# Mutating a minibinder against a bacterial PaaI family thioesterase

The target, a bacterial PaaI family thioesterase: MKVNPEFFPLTQMAQRFVDQLAQCRRLGLTVLEASEHHVLIELPYSTELIGYPDTGVIHGGVITTLMDTACGSAVVSAIFQKYQSLEISPTLDLRVDYMKPAQPHKPVYGFAECYKLSSNIAFTRAIAYQDSIDDPIAHAVGSFMRISPEMVGDAFRQALMGEAVPSLGETDELK

The starting minibinder, 68 residues long: SDDDDFEGLSPWEKRQTVIANAIVGILWFNLMLEEARAAGGPLPEHVREAGERLLAFLEWAARYLRAN

In silico complex, binder last:
């Protein structure tokens, strides 16, 4: 099925992708922007995220999850905008350079770009920040496997589109 | 389309590309086998040839990743 971005806002689709991941739902990740070129995701502050109650410092794995999710969303958004296609793009590798801890009681933003899109792999970069993207908490680079649309099930397509999708046989040539 | 600029990739990007190609190749070959089994009869020649090419690639990829 081919979806026009005008009928299905890219930000909303990216949010639904994020919501397919139970861990991301528990974190409350919200997609603020999505385009062919970037995704911006907000991680709200929550006391459940704290690794050390006395300082309010966010658990180290939470920033990694934010950046991985932002990168993966950027891949899904880039592929959808460029090819009007839905692909599963699982993380192959993510490298995170932490610069400083997140300040407590403030959201954290993950800005990600898909900077290279090849036949079987997508490459991304991301920045985590709070007050300014020019004063980052962390940087990341990530690689994501591209799995062809033929391998993506109808249930996954339905979840991303947000509507009941009749099985109208876009792939019924396989019968 | 294929990435025609493998040589321009960083060492990390090259390794990631080789790994991704291996995994995707295995997934495609498994799909091809499932179709062949569903059709019944002897294994088609094109499936056997695809398997041989995949095996050769996986052997090369293993050596590449060990060396790089």
């Amino acid at each position: 099925m081919k979806v026009n971005p005008e009928f299905f806002p890219l930000t909303q689709m990216a949010q639904r992708f994020v919501d397919q991941l139970a861990q991301c739902r528990r974190l409350g990740l919200t997609v603020l922007e999505a385009s062919e070129h970037h995704v911006l995701i907000e991680l709200p502050y929550s006391t459940e995220l704290i690794g050390y109650p006395d300082t309010g410092v966010i658990h180290g794995g939470v920033i990694t999850t934010l950046m991985d999710t932002a990168c993966g969303s950027a891949v899904v958004s880039a592929i959808f905008q460029k090819y009007q296609s839905l692909e599963i793009s699982p993380t192959l590798d993510l490298r995170v350079d932490y610069m400083k801890p997140a300040q407590p009681h403030k959201p954290v933003y993950g800005f990600a770009e898909c900077y290279k899109l090849s036949s079987n792999i997508a490459f991304t970069r991301a920045i985590a920040y709070q007050d300014s993207i020019d004063d980052p908490i962390a940087h990341a680079v990530g690689s994501f496997m591209r799995i062809s649309p033929e391998m993506v099930g109808d249930a996954f397509r339905q979840a991303l589109m947000g509507e009941a999708v009749p099985s109208l046989g876009e792939t019924d040539e396989l019968k | 389309s294929d990435d025609d600029d493998f040589e321009g990739l960083s060492p990390w990007e090259k390794r990631q590309t080789v790994i991704a190609n291996a995994i995707v190749g295995i997934l495609w070959f498994n799909l091809m086998l499932e179709e062949a089994r569903a059709a019944g009869g002897p294994l088609p020649e094109h499936v056997r040839e695809a398997g041989e090419r995949l095996l050769a690639f996986l052997e090369w990829a293993a050596r590449y990743l060990r060396a790089n």

The site spans target strands carrying L92, D93, R95, Y115, K116, I121, F123, V141 to S143 and M145. Beside them lie the target's loop residues S118 to N120, R146 and I147, and its helical residues E150 and M151. The binder lays its first helix across this surface.

All structures and binding outcomes here are computed, and none is measured. Each round mutates the current lead, initially the starting design, and is compared with it. Residues belong to the binder unless marked as the target's.

## Round 1: T17V

What happens when T17, in the first helix, trades its hydroxyl for a methyl group?

Prediction: T17V is predicted to weaken binding. T17 only grazes target I121 and F123, yet the valine variant cannot be placed reliably on the target. The hydroxyl may matter, but these light contacts do not explain the loss.

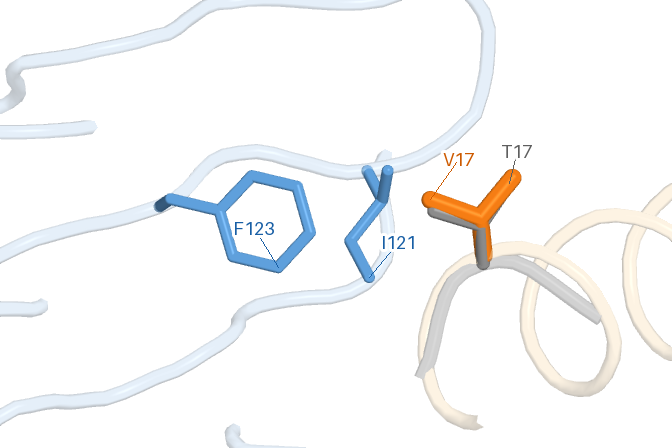
T17V beside target I121 and F123, with the old side chain in gray, the new one in orange and target residues in blue. These views use one predicted model apiece and draw its polar contacts as dashes; the description keeps to bonds found in a majority of the models.

## Round 2: L9R + A20Q

How does the binder fare with arginine at loop position 9 and glutamine at helix position 20?

Prediction: L9R + A20Q scores below the current lead. L9 rests against target K116, and A20 against target N120 and I121; the variant has no dependable binding geometry. Arginine could repel the lysine, and glutamine could crowd a space suited to alanine. Either might be responsible.

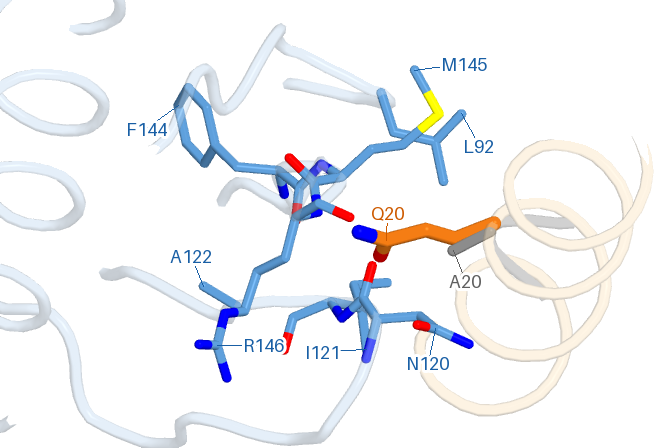
A20Q overlaid on the lead's pose, among target residues including L92, N120, I121 and M145.

## Round 3: R15L + V24M

What follows from removing the charge at helix position 15 while lengthening the side chain at 24?

Prediction: R15L + V24M is a predicted loss. R15 sits near the like-charged target R95, and V24 touches target N120. Leucine should remove that repulsion, yet the variant's placement is uncertain. Methionine may be too long for its spot, although the pairing leaves this unresolved.

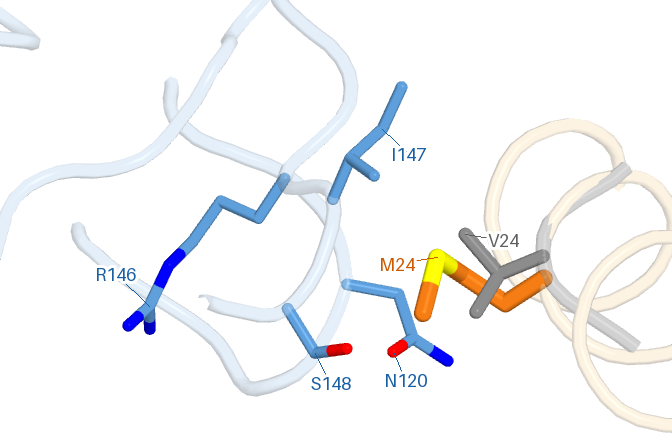
V24M beside target N120, R146, I147 and S148.

## Round 4: D3T + W12D

How does binding respond to threonine at loop position 3 and aspartate at helix position 12?

Prediction: Predicted affinity decreases with D3T + W12D. D3 has no consistent partner in the lead, whereas W12 hydrogen-bonds to target D93 and lies against target R95, F123 and V141 to S143. No reliable complex emerges for the variant. W12D is the likelier cause, since it removes a broad ring and brings a negative charge toward target D93.

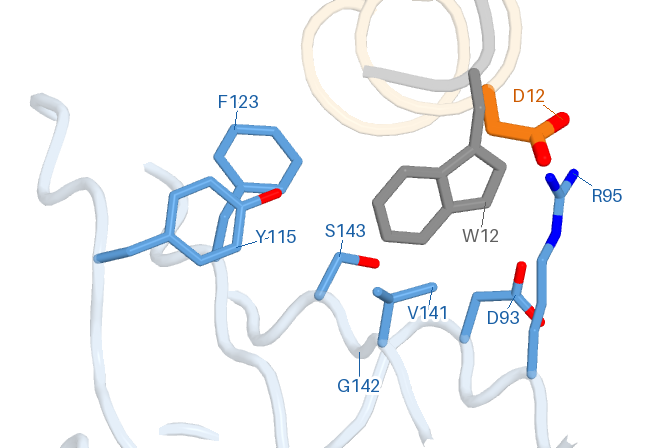
W12D with nearby target residues, including D93, R95, F123 and S143.

## Round 5: S1N

What does asparagine do at the binder's N-terminus?

Prediction: S1N leaves predicted binding about the same, and the lead is kept. S1 makes a backbone hydrogen bond with target S119, while N1 only brushes that residue. This suggests that the bond at the chain's tip contributes little.

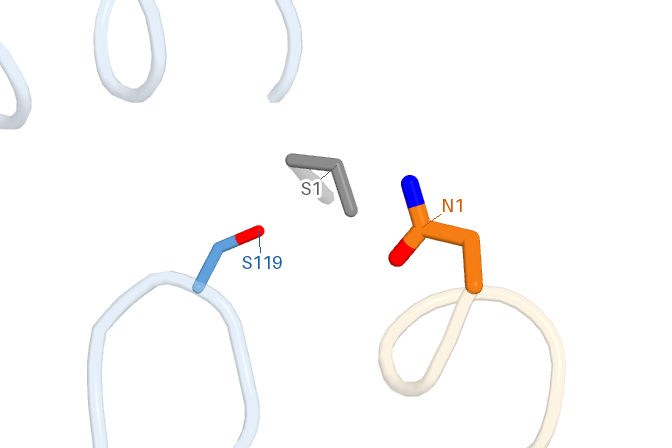
S1N next to target S119.

## Round 6: A20H + L27I

What is the effect of a ring at helix position 20 together with a leucine isomer at 27?

Prediction: A20H + L27I is a poorer predicted binder. A20 sits against target N120 and I121, and L27 against target I147 and M151; the new contacts cannot be assigned with confidence. As in round 2, a larger residue at 20 may not fit, though isoleucine's different branching could also contribute.

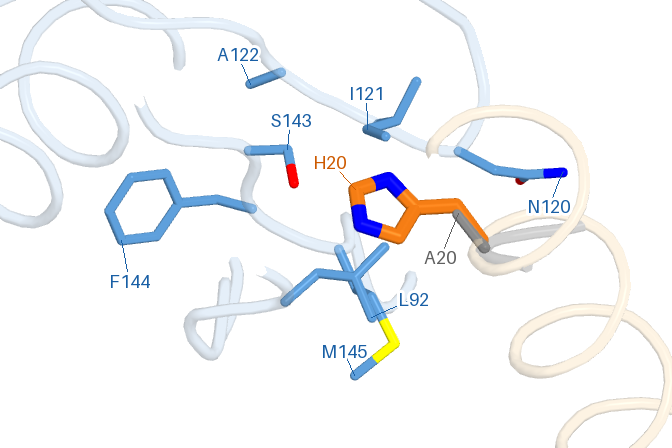
A20H among target residues including L92, N120, I121 and M145.

## Round 7: E13M

How does methionine compare with glutamate at helix position 13?

Prediction: E13M scores below the current lead. E13 hydrogen-bonds to target Y115 and leans on target F123, while the variant finds no convincing pose. Methionine offers a greasy chain but no carboxylate, so losing the hydrogen bond is a plausible cause.

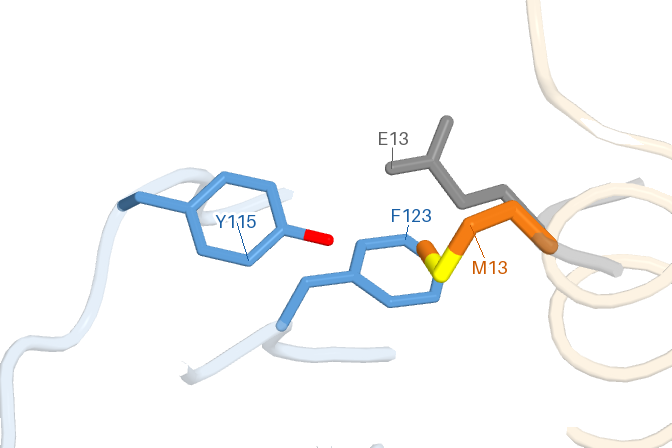
E13M beside target Y115 and F123.

## Round 8: N21H + E35M

What comes of placing histidine at 21 and methionine at 35, both in the first helix?

Prediction: N21H + E35M is predicted to weaken binding. N21 hydrogen-bonds to target N120, and E35 makes no lasting contact with the target. The variant's position is unclear, but histidine may fail to reproduce the amide's bonding geometry. An indirect effect of E35M remains possible.

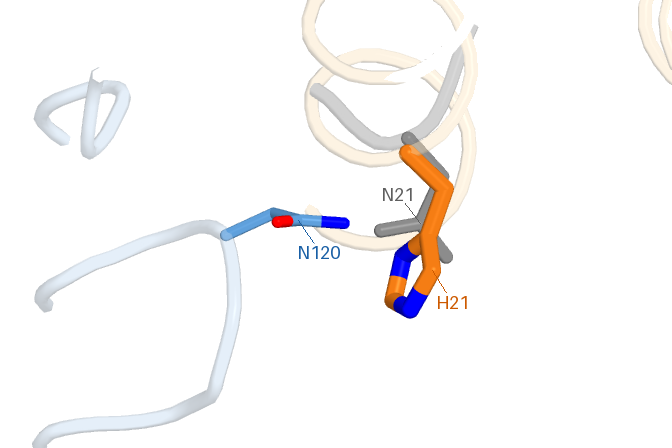
N21H next to target N120.

## Round 9: E13D

What if position 13 keeps its charge on a shorter side chain?

Prediction: E13D is a predicted loss. Glutamate reaches target Y115 and F123, whereas the aspartate variant yields no trustworthy complex. Being one methylene shorter, aspartate may fall short of the tyrosine, so charge alone appears insufficient.

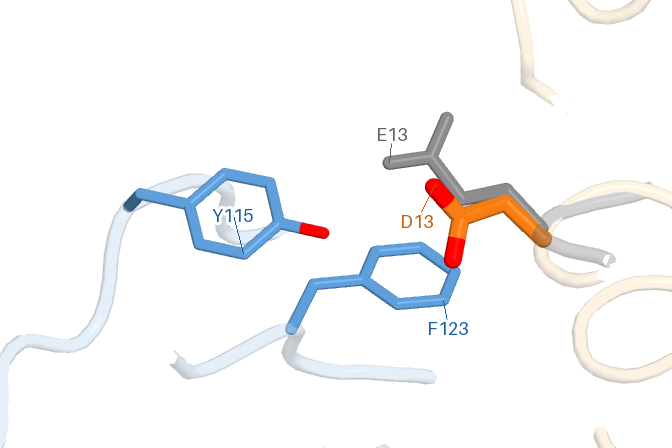
E13D with target Y115 and F123.

## Round 10: E13Q

What if position 13 keeps its length but becomes neutral?

Prediction: Predicted affinity decreases with E13Q. Glutamine could in principle bond to target Y115 and touch target F123 as glutamate does, but the variant cannot be positioned reliably. Together with E13M and E13D, this suggests a need for both the carboxylate and its reach.

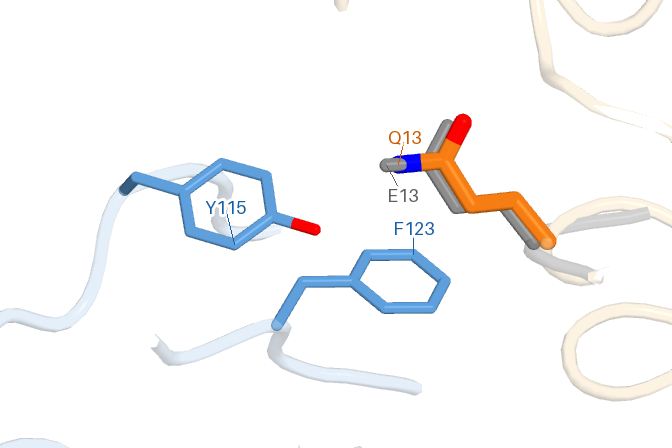
E13Q near target Y115 and F123.

## Round 11: W12E + T17V

How does the first helix fare with glutamate at 12 and valine at 17?

Prediction: W12E + T17V is a poorer predicted binder. No clear pose replaces the one in which W12 bonds to target D93 and covers the neighboring strands while T17 skims target I121 and F123. Glutamate could repel target D93, but T17V is already a predicted loss alone, so the share due to W12E is unknown.

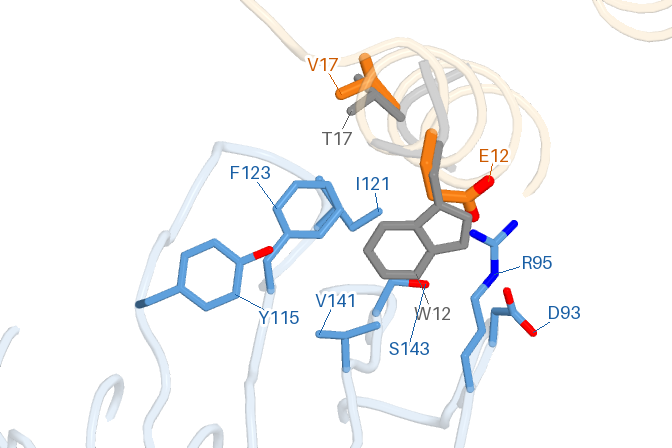
W12E + T17V with target residues including D93, R95, I121 and F123.

## Round 12: Q16T + W28Y

What happens when helix positions 16 and 28 both take smaller side chains?

Prediction: Q16T + W28Y scores below the current lead. Q16 hydrogen-bonds to target S143 and nestles among target L92, D93 and F123, while W28 meets target S148 and M151. The variant's contacts are uncertain. Threonine probably lacks glutamine's reach and is less suited to a helix, though W28Y may also play a part.

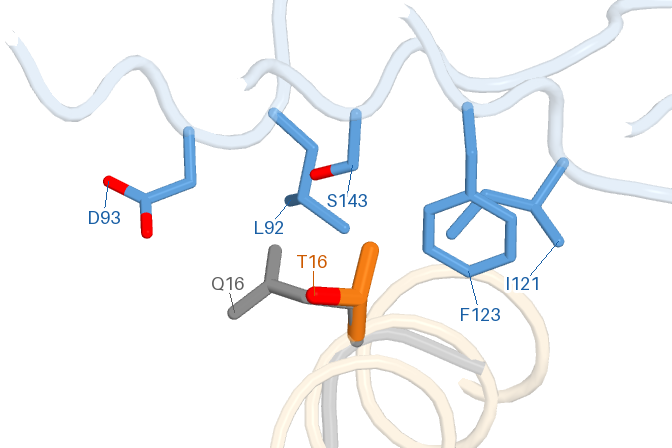
Q16T among target L92, D93, I121, F123 and S143.

## Round 13: Q16R + L27R

How does binding respond to arginine at helix positions 16 and 27?

Prediction: Q16R + L27R is predicted to weaken binding. The lead's Q16 bonds to target S143 and its L27 lies on target I147 and M151, but the variant has no well-defined placement. Arginine could be too bulky at 16, too polar for the hydrophobic patch at 27, or both.

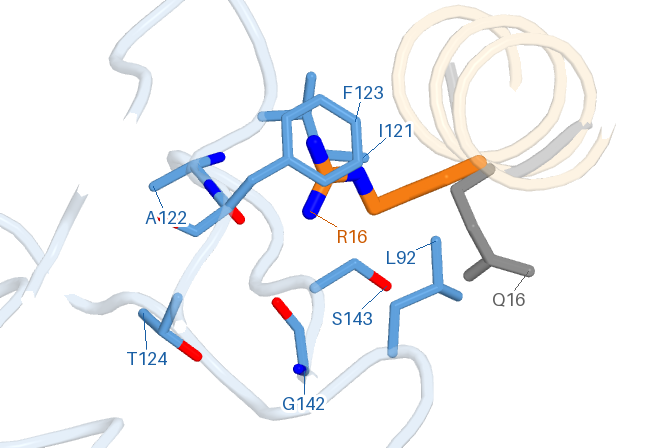
Q16R among target residues including L92, I121, F123 and S143.

## Round 14: F29L

What is the effect of exchanging an aromatic ring for leucine at helix position 29?

Prediction: F29L brings a large predicted gain and becomes the current lead. Neither phenylalanine nor leucine here touches the target consistently. Elsewhere, V24 gains a contact with target M151, and L27 with target F156. Leucine may alter the binder's internal packing so that the helix sits better on the target.

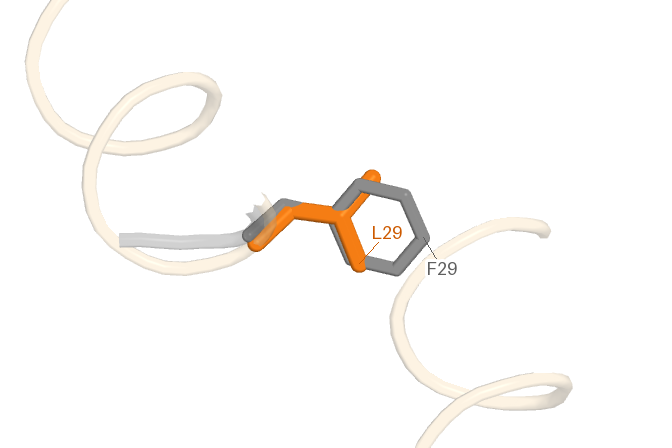
F29L, with no target residue close enough to be drawn.

## Round 15: V24M + L29F

What follows from methionine at 24 combined with a return to phenylalanine at 29?

Prediction: V24M + L29F scores far below the current lead. V24 lies against target N120 and M151, L29 has no regular target partner, and the variant cannot be placed with confidence. Undoing F29L could account for the drop by itself. Methionine may add crowding, but again it is not tested alone.

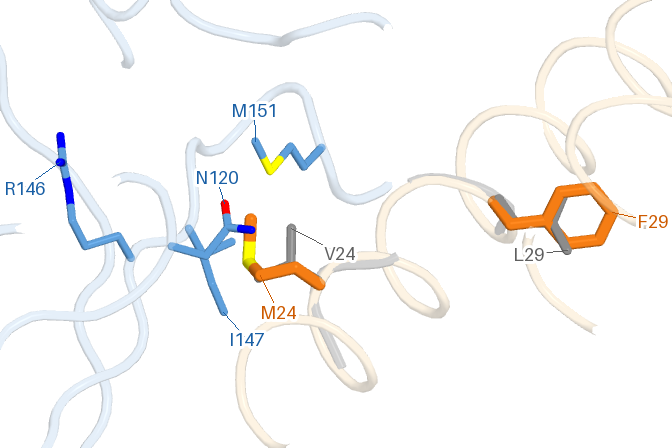
V24M + L29F with target N120, R146, I147 and M151.

## Round 16: W28R + L43I

How does the binder fare with arginine at helix position 28 and isoleucine at loop position 43?

Prediction: W28R + L43I is predicted to strengthen binding, and both mutations join F29L in the current lead. R28 rests on target M151 as W28 does, and position 43 has no stable target contact before or after. Arginine's long aliphatic stem may stand in for the ring, but the contacts do not explain the gain or show which mutation supplies it.

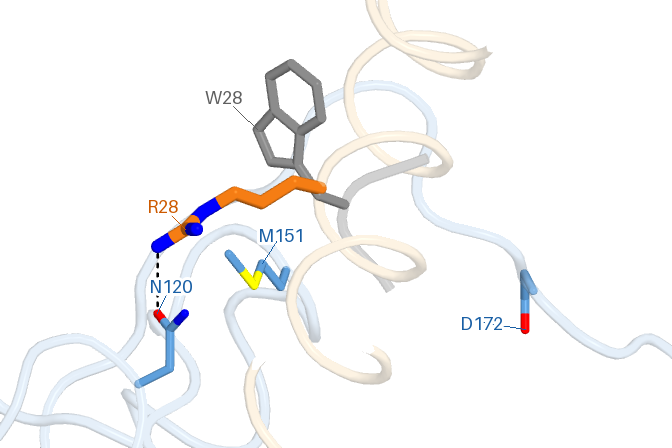
W28R with target N120, M151 and D172.

## Round 17: L31Y

What does tyrosine do in place of leucine at helix position 31?

Prediction: L31Y scores about level with the current lead and is not carried forward. L31 touches target E150, while Y31 reaches both target E150 and M151. Meanwhile L27 loses its contact with target M151, so the two changes may cancel.

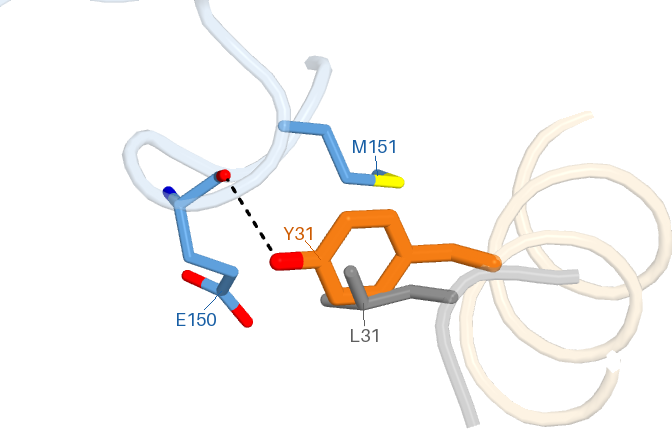
L31Y beside target E150 and M151.

## What this target wants from a binder

The best design carries W28R + F29L + L43I and is a far better predicted binder than the start, with a confidently modelled interface.

Its sequence: SDDDDFEGLSPWEKRQTVIANAIVGILRLNLMLEEARAAGGPIPEHVREAGERLLAFLEWAARYLRAN

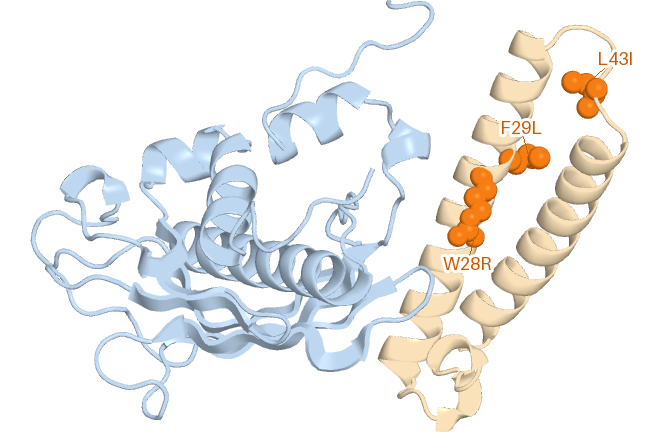
The final complex, with the target in pale blue, the binder in pale orange and the side chains changed by W28R + F29L + L43I as orange spheres.

The predictions favor a helix with closely matched side chains over the target's strands. Tryptophan at 12 supplies a broad ring and a hydrogen bond to target D93. Glutamate at 13 bonds to target Y115, glutamine at 16 to target S143, and asparagine at 21 to the target's loop residue N120. Single mutations support keeping E13 and T17, while the case for W12, Q16 and N21 rests on contacts and paired mutations.

Further along, the modelled interface is largely hydrophobic. I19 meets target L92, a small A20 fits against target I121, I23 meets target M145, and V24 and L27 share target M151. In the N-terminal loop, D3 bonds to target S119 in the final complex and L9 rests on target K116. Off the interface, the predictions strongly favor leucine over phenylalanine at 29, and they also favor I43 paired with the interface residue R28.

The predictions argue against shortening or neutralizing E13 and against valine at 17. More tentatively, they disfavor acids at 12, threonine or arginine at 16, bulk at 20, methionine at 24, and isoleucine or arginine at 27.